The site on thioredoxin considered here posed a mixed chemical problem: tryptophan and valine side chains lay among acidic and basic ones, so an antibody had to cover nonpolar surface while accommodating charges of both signs. All structures and binding effects below were predicted by a model, and none is an experimental finding.

Target sequence: MESAESFRETVASNDRVVVDYFADWCGPCEQQTPILEELAGTVDAPVLGVDTDEHNDLAAEAGVRSIPTVAVYHDGEEVERFVGVTGADEIRAALA

Starting antibody Fv: VH: QVQLVQSGAEVKKPGSSVKVSCKASGGTFSTSEISWVRQAPGQGLEWMGSIIPISGTTNYAQKFQGRVTITADESTSTAYMELSSLRSEDTAVYYCARWEIRMGEHWGQGTLVTVSS VL: DIQMTQSPSSVSASVGDRVTITCRASQGVNNELNWYQQKPGKAPKLLIYAANILQSGVPSRFSGSGSGTDFTLTISSLQPEDFATYYCQQDKKGETFGQGTKVEIK

Residues labelled heavy or light belong to the antibody and are numbered sequentially along each chain. Each mutant was compared with the baseline, the best design up to that point.

## Mutant 1

The replacements were heavy tryptophan 99 to glutamine, isoleucine 101 to phenylalanine and arginine 102 to glutamine, with light asparagine 31 to valine. The mutant ranked far lower and had no reliable pose. In the baseline's CDR-H3, Ile101 nestled against target Trp25, Thr52, Val64, Arg65 and Ile67, while Arg102 lay on Trp25 and paired with Asp53. Disturbing this combination of nonpolar fit and charge pairing was a plausible cause.

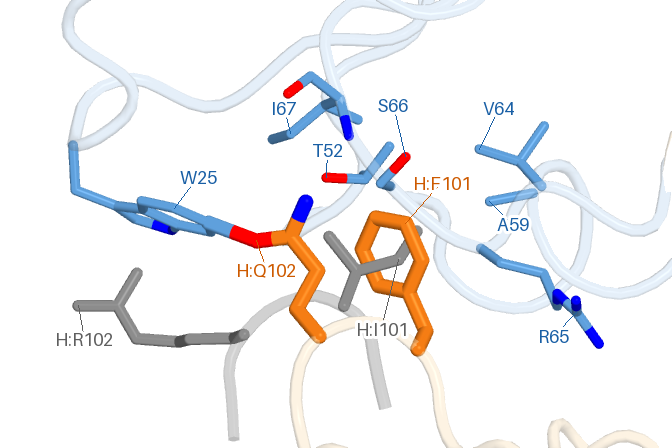
Heavy isoleucine 101 to phenylalanine and arginine 102 to glutamine near target Trp25, Val64 and Ile67, with old side chains gray, new ones orange and target residues blue. In every panel, a dashed line is a polar contact in that particular model; only those that persist from model to model count as bonds in the text.

## Mutant 2

Heavy serine 35 to tyrosine, isoleucine 101 to aspartate and arginine 102 to tyrosine accompanied light tyrosine 49 to lysine. The predicted loss was large, and no placement could be trusted. Aspartate presumably suited the mostly nonpolar surroundings of heavy Ile101 poorly, and tyrosine could not reproduce the salt bridge to target Asp53.

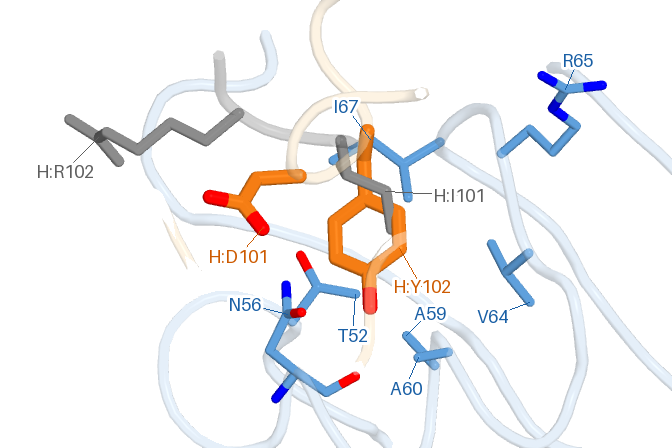
Heavy isoleucine 101 to aspartate and arginine 102 to tyrosine, overlaid on the baseline pose near target Thr52, Val64 and Ile67.

## Mutant 3

This mutant combined heavy isoleucine 52 to methionine, isoleucine 54 to lysine and arginine 102 to tryptophan with light tyrosine 49 to isoleucine. It was far less likely to bind, by the model, which found no dependable pose. Heavy Ile101 was retained, so it was insufficient alone. Losing the Arg102 charge may have mattered, as may altering the CDR-H2 isoleucines that covered target Ala60 and Asp57.

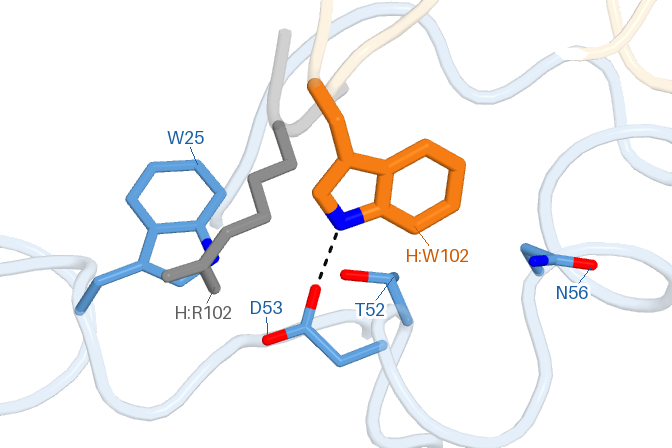
Heavy arginine 102 to tryptophan beside target Trp25 and Asp53.

## Mutant 4

Light tyrosine 49 to leucine and glutamate 95 to aspartate were introduced together. The modelled interface improved, and this became the baseline. Framework position 49 largely withdrew from target Ser66, while the shorter acid in CDR-L3 kept its salt bridge to target Arg65 but no longer packed against it. Elsewhere, light Asn30 gained a hydrogen bond to the target Arg81 backbone and light Glu32 settled against that residue, suggesting better seating along the strand.

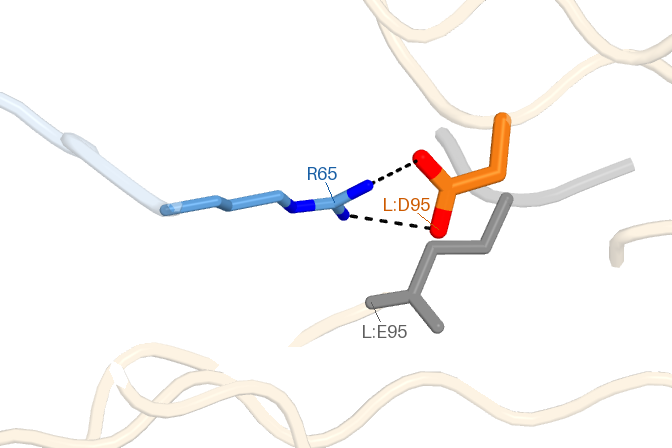
Light glutamate 95 to aspartate beside target Arg65.

## Mutant 5

With heavy threonine 31 to asparagine and light asparagine 30 to serine, the modelled interaction got weaker. Heavy Asn31 still hydrogen-bonded to target Asn56 but left Ala60. Light Ser30 made no lasting contact, whereas asparagine had bonded to target Glu80 and the Arg81 backbone and rested on Phe82. Serine was probably too short for that role.

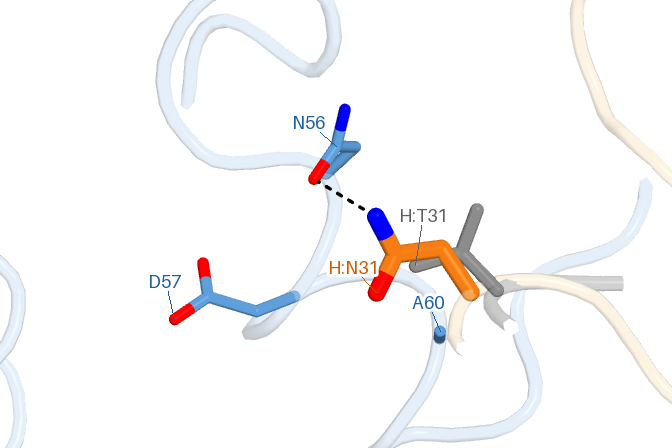
Heavy threonine 31 to asparagine near target Asn56, Asp57 and Ala60.

## Mutant 6

Heavy glutamate 100 to aspartate, isoleucine 101 to threonine and arginine 102 to leucine were combined with light lysine 92 to tyrosine. A large predicted loss followed, leaving the pose uncertain. Threonine brought polarity to a mostly nonpolar contact, and the partners of target Asp53 and Glu80, heavy Arg102 and light Lys92, were both removed. Any of these could have contributed.

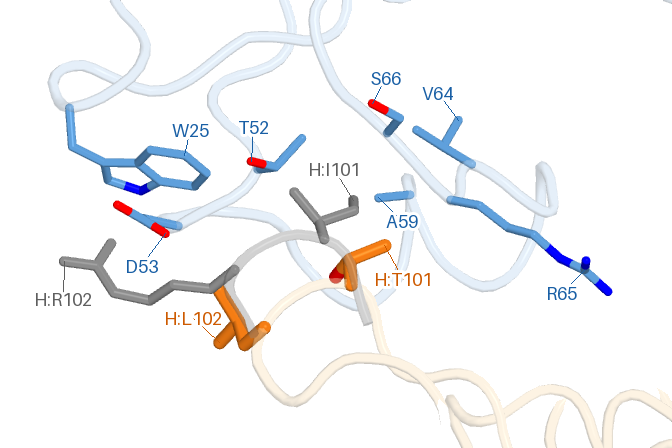
Heavy isoleucine 101 to threonine and arginine 102 to leucine near target Trp25, Asp53 and Val64.

## Mutant 7

Light glutamate 32 to leucine and aspartate 95 to glutamate left the ranking essentially unchanged, and neither was retained. Leu32 lay on target Arg81 and Val83, as glutamate had, and Glu95 kept the Arg65 salt bridge while adding packing. The replacements were either both neutral or offset each other.

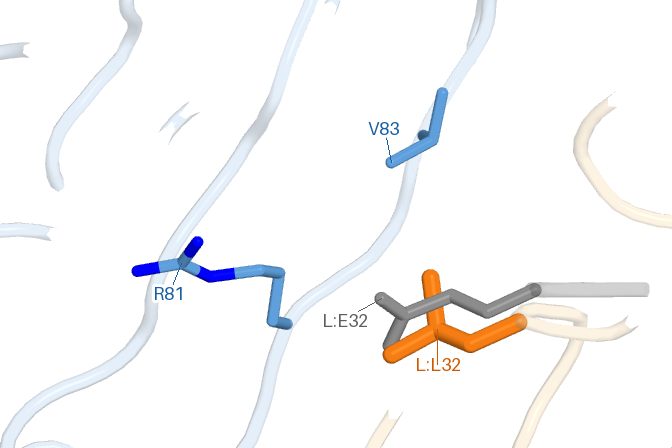
Light glutamate 32 to leucine against target Arg81 and Val83.

## Mutant 8

Light glutamate 32 to leucine was made alone. It gave a predicted gain and became the baseline. This CDR-L1 position still touched target Arg81 and Val83, but glutamate had formed no salt bridge there, so leucine probably covered the same surface without the cost of shielding a charge from water. Comparison with mutant 7 also favored aspartate over glutamate at light 95.

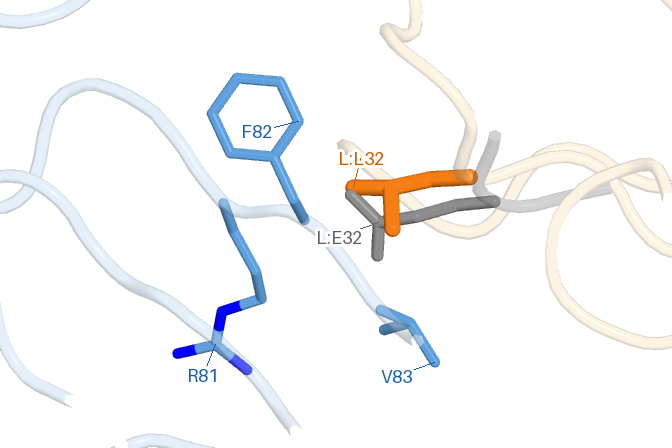
Light glutamate 32 to leucine beside target Arg81, Phe82 and Val83.

## Mutant 9

The replacements were heavy isoleucine 52 to leucine, glutamate 100 to arginine and isoleucine 101 to proline, with light isoleucine 53 to aspartate. The modelled interface deteriorated sharply, and no convincing pose emerged although heavy Arg102 remained. Proline may have distorted CDR-H3, and arginine put a positive charge at a position that had grazed target Arg65.

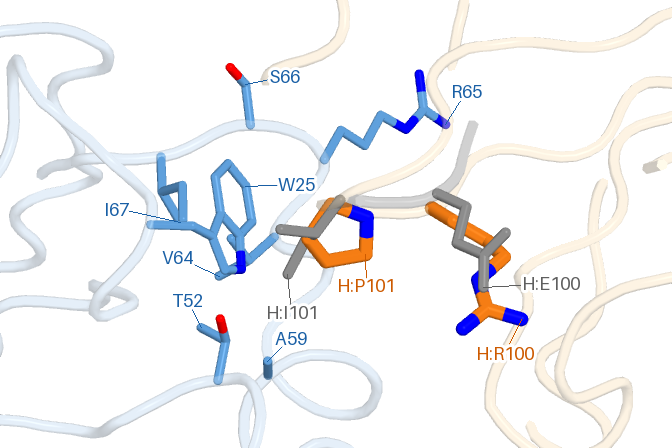
Heavy isoleucine 101 to proline and glutamate 100 to arginine near target Trp25, Val64 and Arg65.

## Mutant 10

Heavy isoleucine 54 to leucine and serine 55 to phenylalanine joined light asparagine 31 to proline and aspartate 95 to glycine. The modelled interaction became much weaker. Heavy Leu54 stayed on target Asp57, and Phe55 spread over Asp57, Ala60 and Glu61. However, light Pro31 only packed on target Val83, losing the backbone hydrogen bond, Gly95 gave up the Arg65 salt bridge, and light Asn30 lost its hold on the strand. The added packing apparently could not compensate.

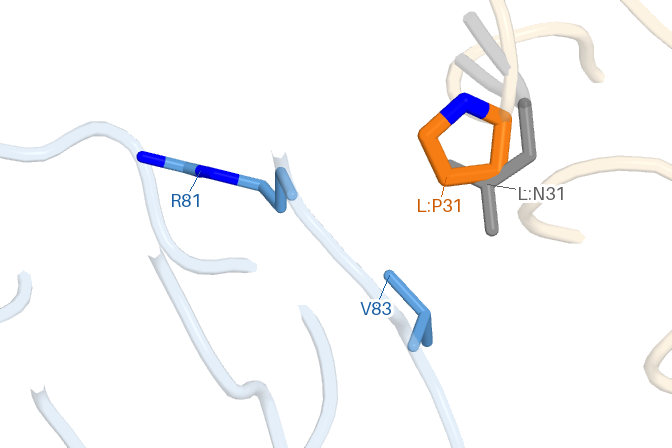
Light asparagine 31 to proline near target Arg81 and Val83, with the earlier binder overlaid on the new pose.

## Mutant 11

Heavy isoleucine 101 to tryptophan and arginine 102 to isoleucine were tested with light leucine 32 to arginine and leucine 49 to glutamine. The mutant ranked far lower and could not be placed reliably. Tryptophan may have been too bulky for the space heavy Ile101 filled, and the partner of target Asp53 was gone. Both light leucines on target Val83 had also become polar, one bringing a like charge near Arg81.

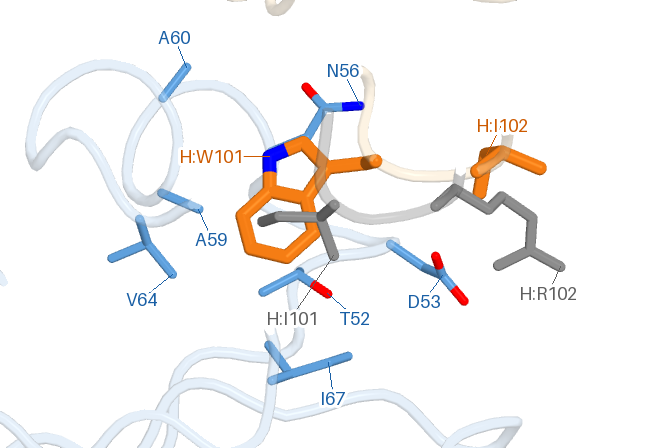
Heavy isoleucine 101 to tryptophan and arginine 102 to isoleucine near target Asp53, Val64 and Ile67.

## Mutant 12

Heavy tryptophan 99 to tyrosine came with light valine 29 to isoleucine, aspartate 91 to threonine and lysine 93 to aspartate. This mutant was more likely to bind, by the model, and all four were carried forward. Heavy Tyr99 preserved aromatic packing on target Arg65, light Thr91 surrendered a salt bridge to it, and light 29 and 93 made no persistent target contact before or after. The contacts did not explain the gain.

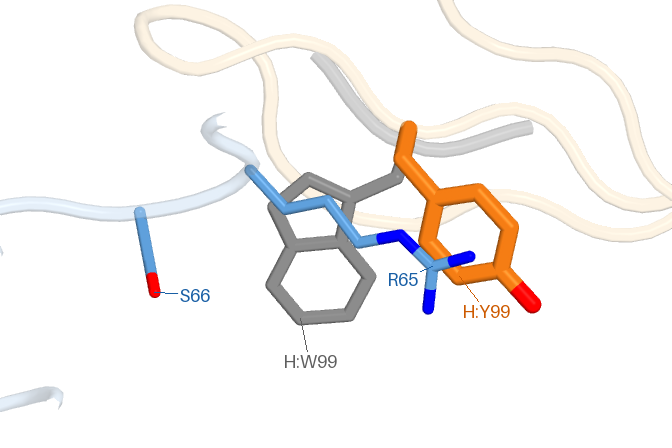
Heavy tryptophan 99 to tyrosine near target Arg65 and Ser66.

## Mutant 13

Heavy tyrosine 99 to tryptophan and light leucine 49 to tyrosine restored two starting residues. The result was a predicted loss. Heavy Trp99 still lay against target Arg65, and light Tyr49 reached Ser66 as well as Val83, but light Lys92 lost its salt bridge to target Glu80. The larger side chains may have shifted the fit.

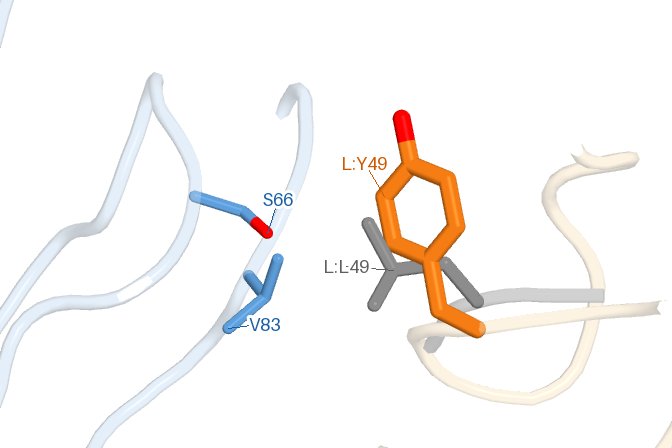
Light leucine 49 to tyrosine near target Ser66 and Val83.

## Mutant 14

After heavy tyrosine 99 to phenylalanine and isoleucine 101 to valine, the modelled interaction was about as strong, and the baseline stood. Phe99 stayed on target Arg65, and Val101 kept isoleucine's partners except Thr52, while heavy Thr31 lost its hydrogen bond to target Asn56. An aromatic ring and a branched aliphatic side chain seemed sufficient at these positions.

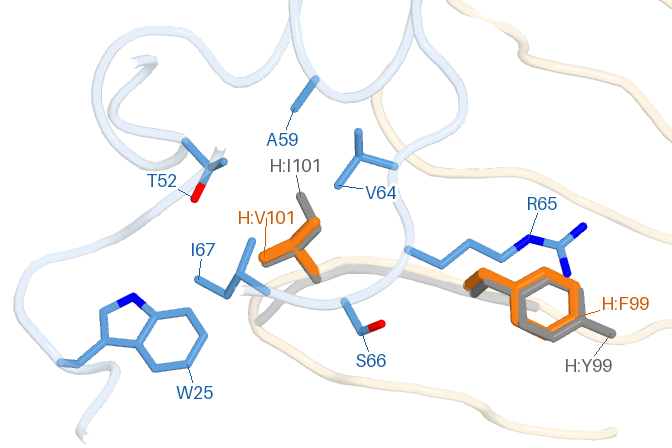
Heavy isoleucine 101 to valine and tyrosine 99 to phenylalanine near target Trp25, Val64, Arg65 and Ile67.

## Mutant 15

Heavy isoleucine 54 to lysine accompanied light leucine 49 to valine, threonine 91 to isoleucine and aspartate 95 to glutamate. The modelled interface deteriorated greatly. Heavy Lys54 touched target Asp57 without forming a salt bridge, light Val49 only brushed target Val83, and the heavy Thr31 hydrogen bond disappeared. Light Ile91 remained marginal and Glu95 still paired with target Arg65. Several modest penalties may have accumulated.

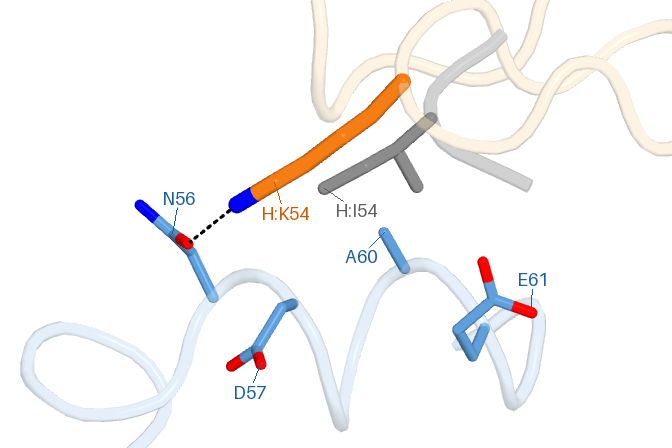
Heavy isoleucine 54 to lysine near target Asp57, Ala60 and Glu61.

## Mutant 16

The pairing of heavy threonine 31 to asparagine with light threonine 91 to tryptophan ranked lower. Heavy Asn31 again kept target Asn56 and left Ala60. Light Trp91 gained packing on target Arg65 and Val83, but light Leu49 came off Val83 and heavy Ile52 off Ala60, suggesting that its bulk displaced existing contacts.

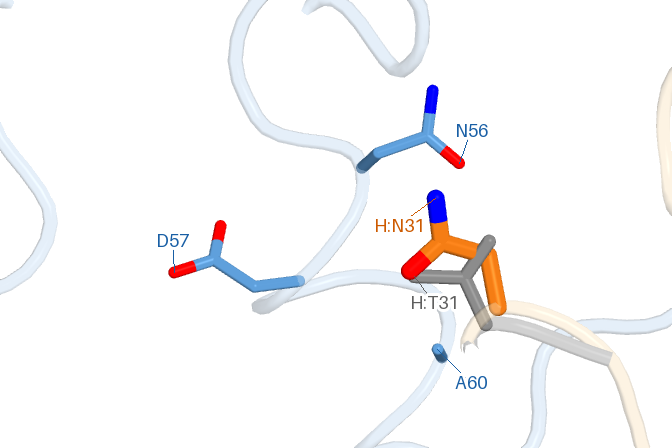
Heavy threonine 31 to asparagine beside target Asn56 and Ala60.

## Mutant 17

Heavy threonine 31 to serine, made alone, produced no appreciable predicted change and was not kept. In CDR-H1, serine still touched target Asn56 but lost the hydrogen bond and the Ala60 contact. Those interactions therefore seemed dispensable, and leaving Ala60 was unlikely by itself to explain mutants 5 and 16.

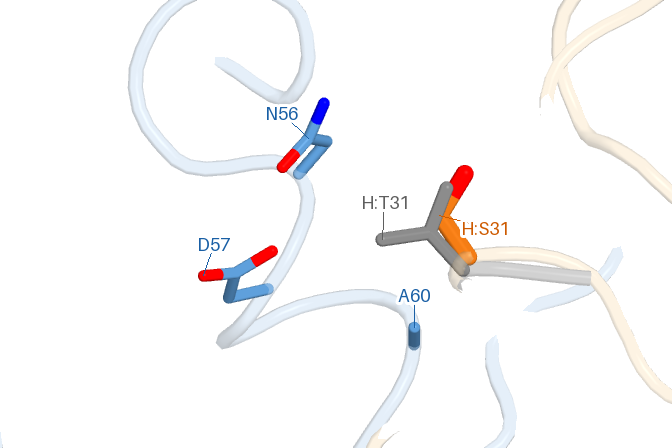
Heavy threonine 31 to serine near target Asn56, Asp57 and Ala60.

## Mutant 18

With heavy threonine 31 to alanine and tyrosine 99 to arginine, the modelled interaction weakened. Ala31 made the same reduced contact as serine had. Arg99 still packed on target Arg65 but brought two positive charges together, making repulsion the likelier cause.

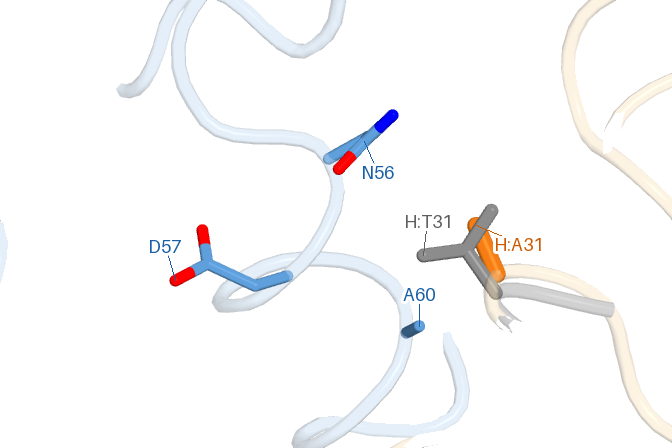
Heavy threonine 31 to alanine near target Asn56, Asp57 and Ala60.

## Final design and site preferences

Mutant 12 was the best design, ranking far higher than the start with a confidently predicted interface. It had accumulated heavy Tyr99 and light Ile29, Leu32, Leu49, Thr91, Asp93 and Asp95.

Final sequence: VH: QVQLVQSGAEVKKPGSSVKVSCKASGGTFSTSEISWVRQAPGQGLEWMGSIIPISGTTNYAQKFQGRVTITADESTSTAYMELSSLRSEDTAVYYCARYEIRMGEHWGQGTLVTVSS VL: DIQMTQSPSSVSASVGDRVTITCRASQGINNLLNWYQQKPGKAPKLLILAANILQSGVPSRFSGSGSGTDFTLTISSLQPEDFATYYCQQTKDGDTFGQGTKVEIK

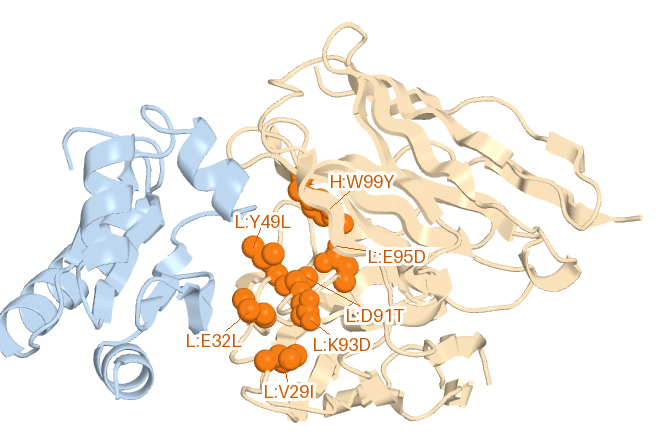
The final complex, with the target pale blue, the binder pale orange and side chains that differ from the start as orange spheres.

The predictions favored isoleucine or valine at heavy 101 against target Trp25, Val64 and Ile67, with heavy Arg102 paired to target Asp53. Every mutant without a reliable pose had changed at least one of these positions, though always alongside other replacements. Target Arg65 was best served by an aromatic ring at heavy 99 and acids at heavy 33 and light 95, preferably aspartate at the latter.

Along the target strand from Glu80 to Val83, the model favored leucines at light 32 and 49, backbone hydrogen bonds from light Asn30 and Asn31, and light Lys92 opposite Glu80. Heavy Ile52 and Ile54 covered the neighboring helix, while heavy 31 tolerated threonine or serine. The predictions argued against positive charge beside target Arg65, polar or bulky residues at heavy 101, and extra packing gained at the expense of established hydrogen bonds and salt bridges.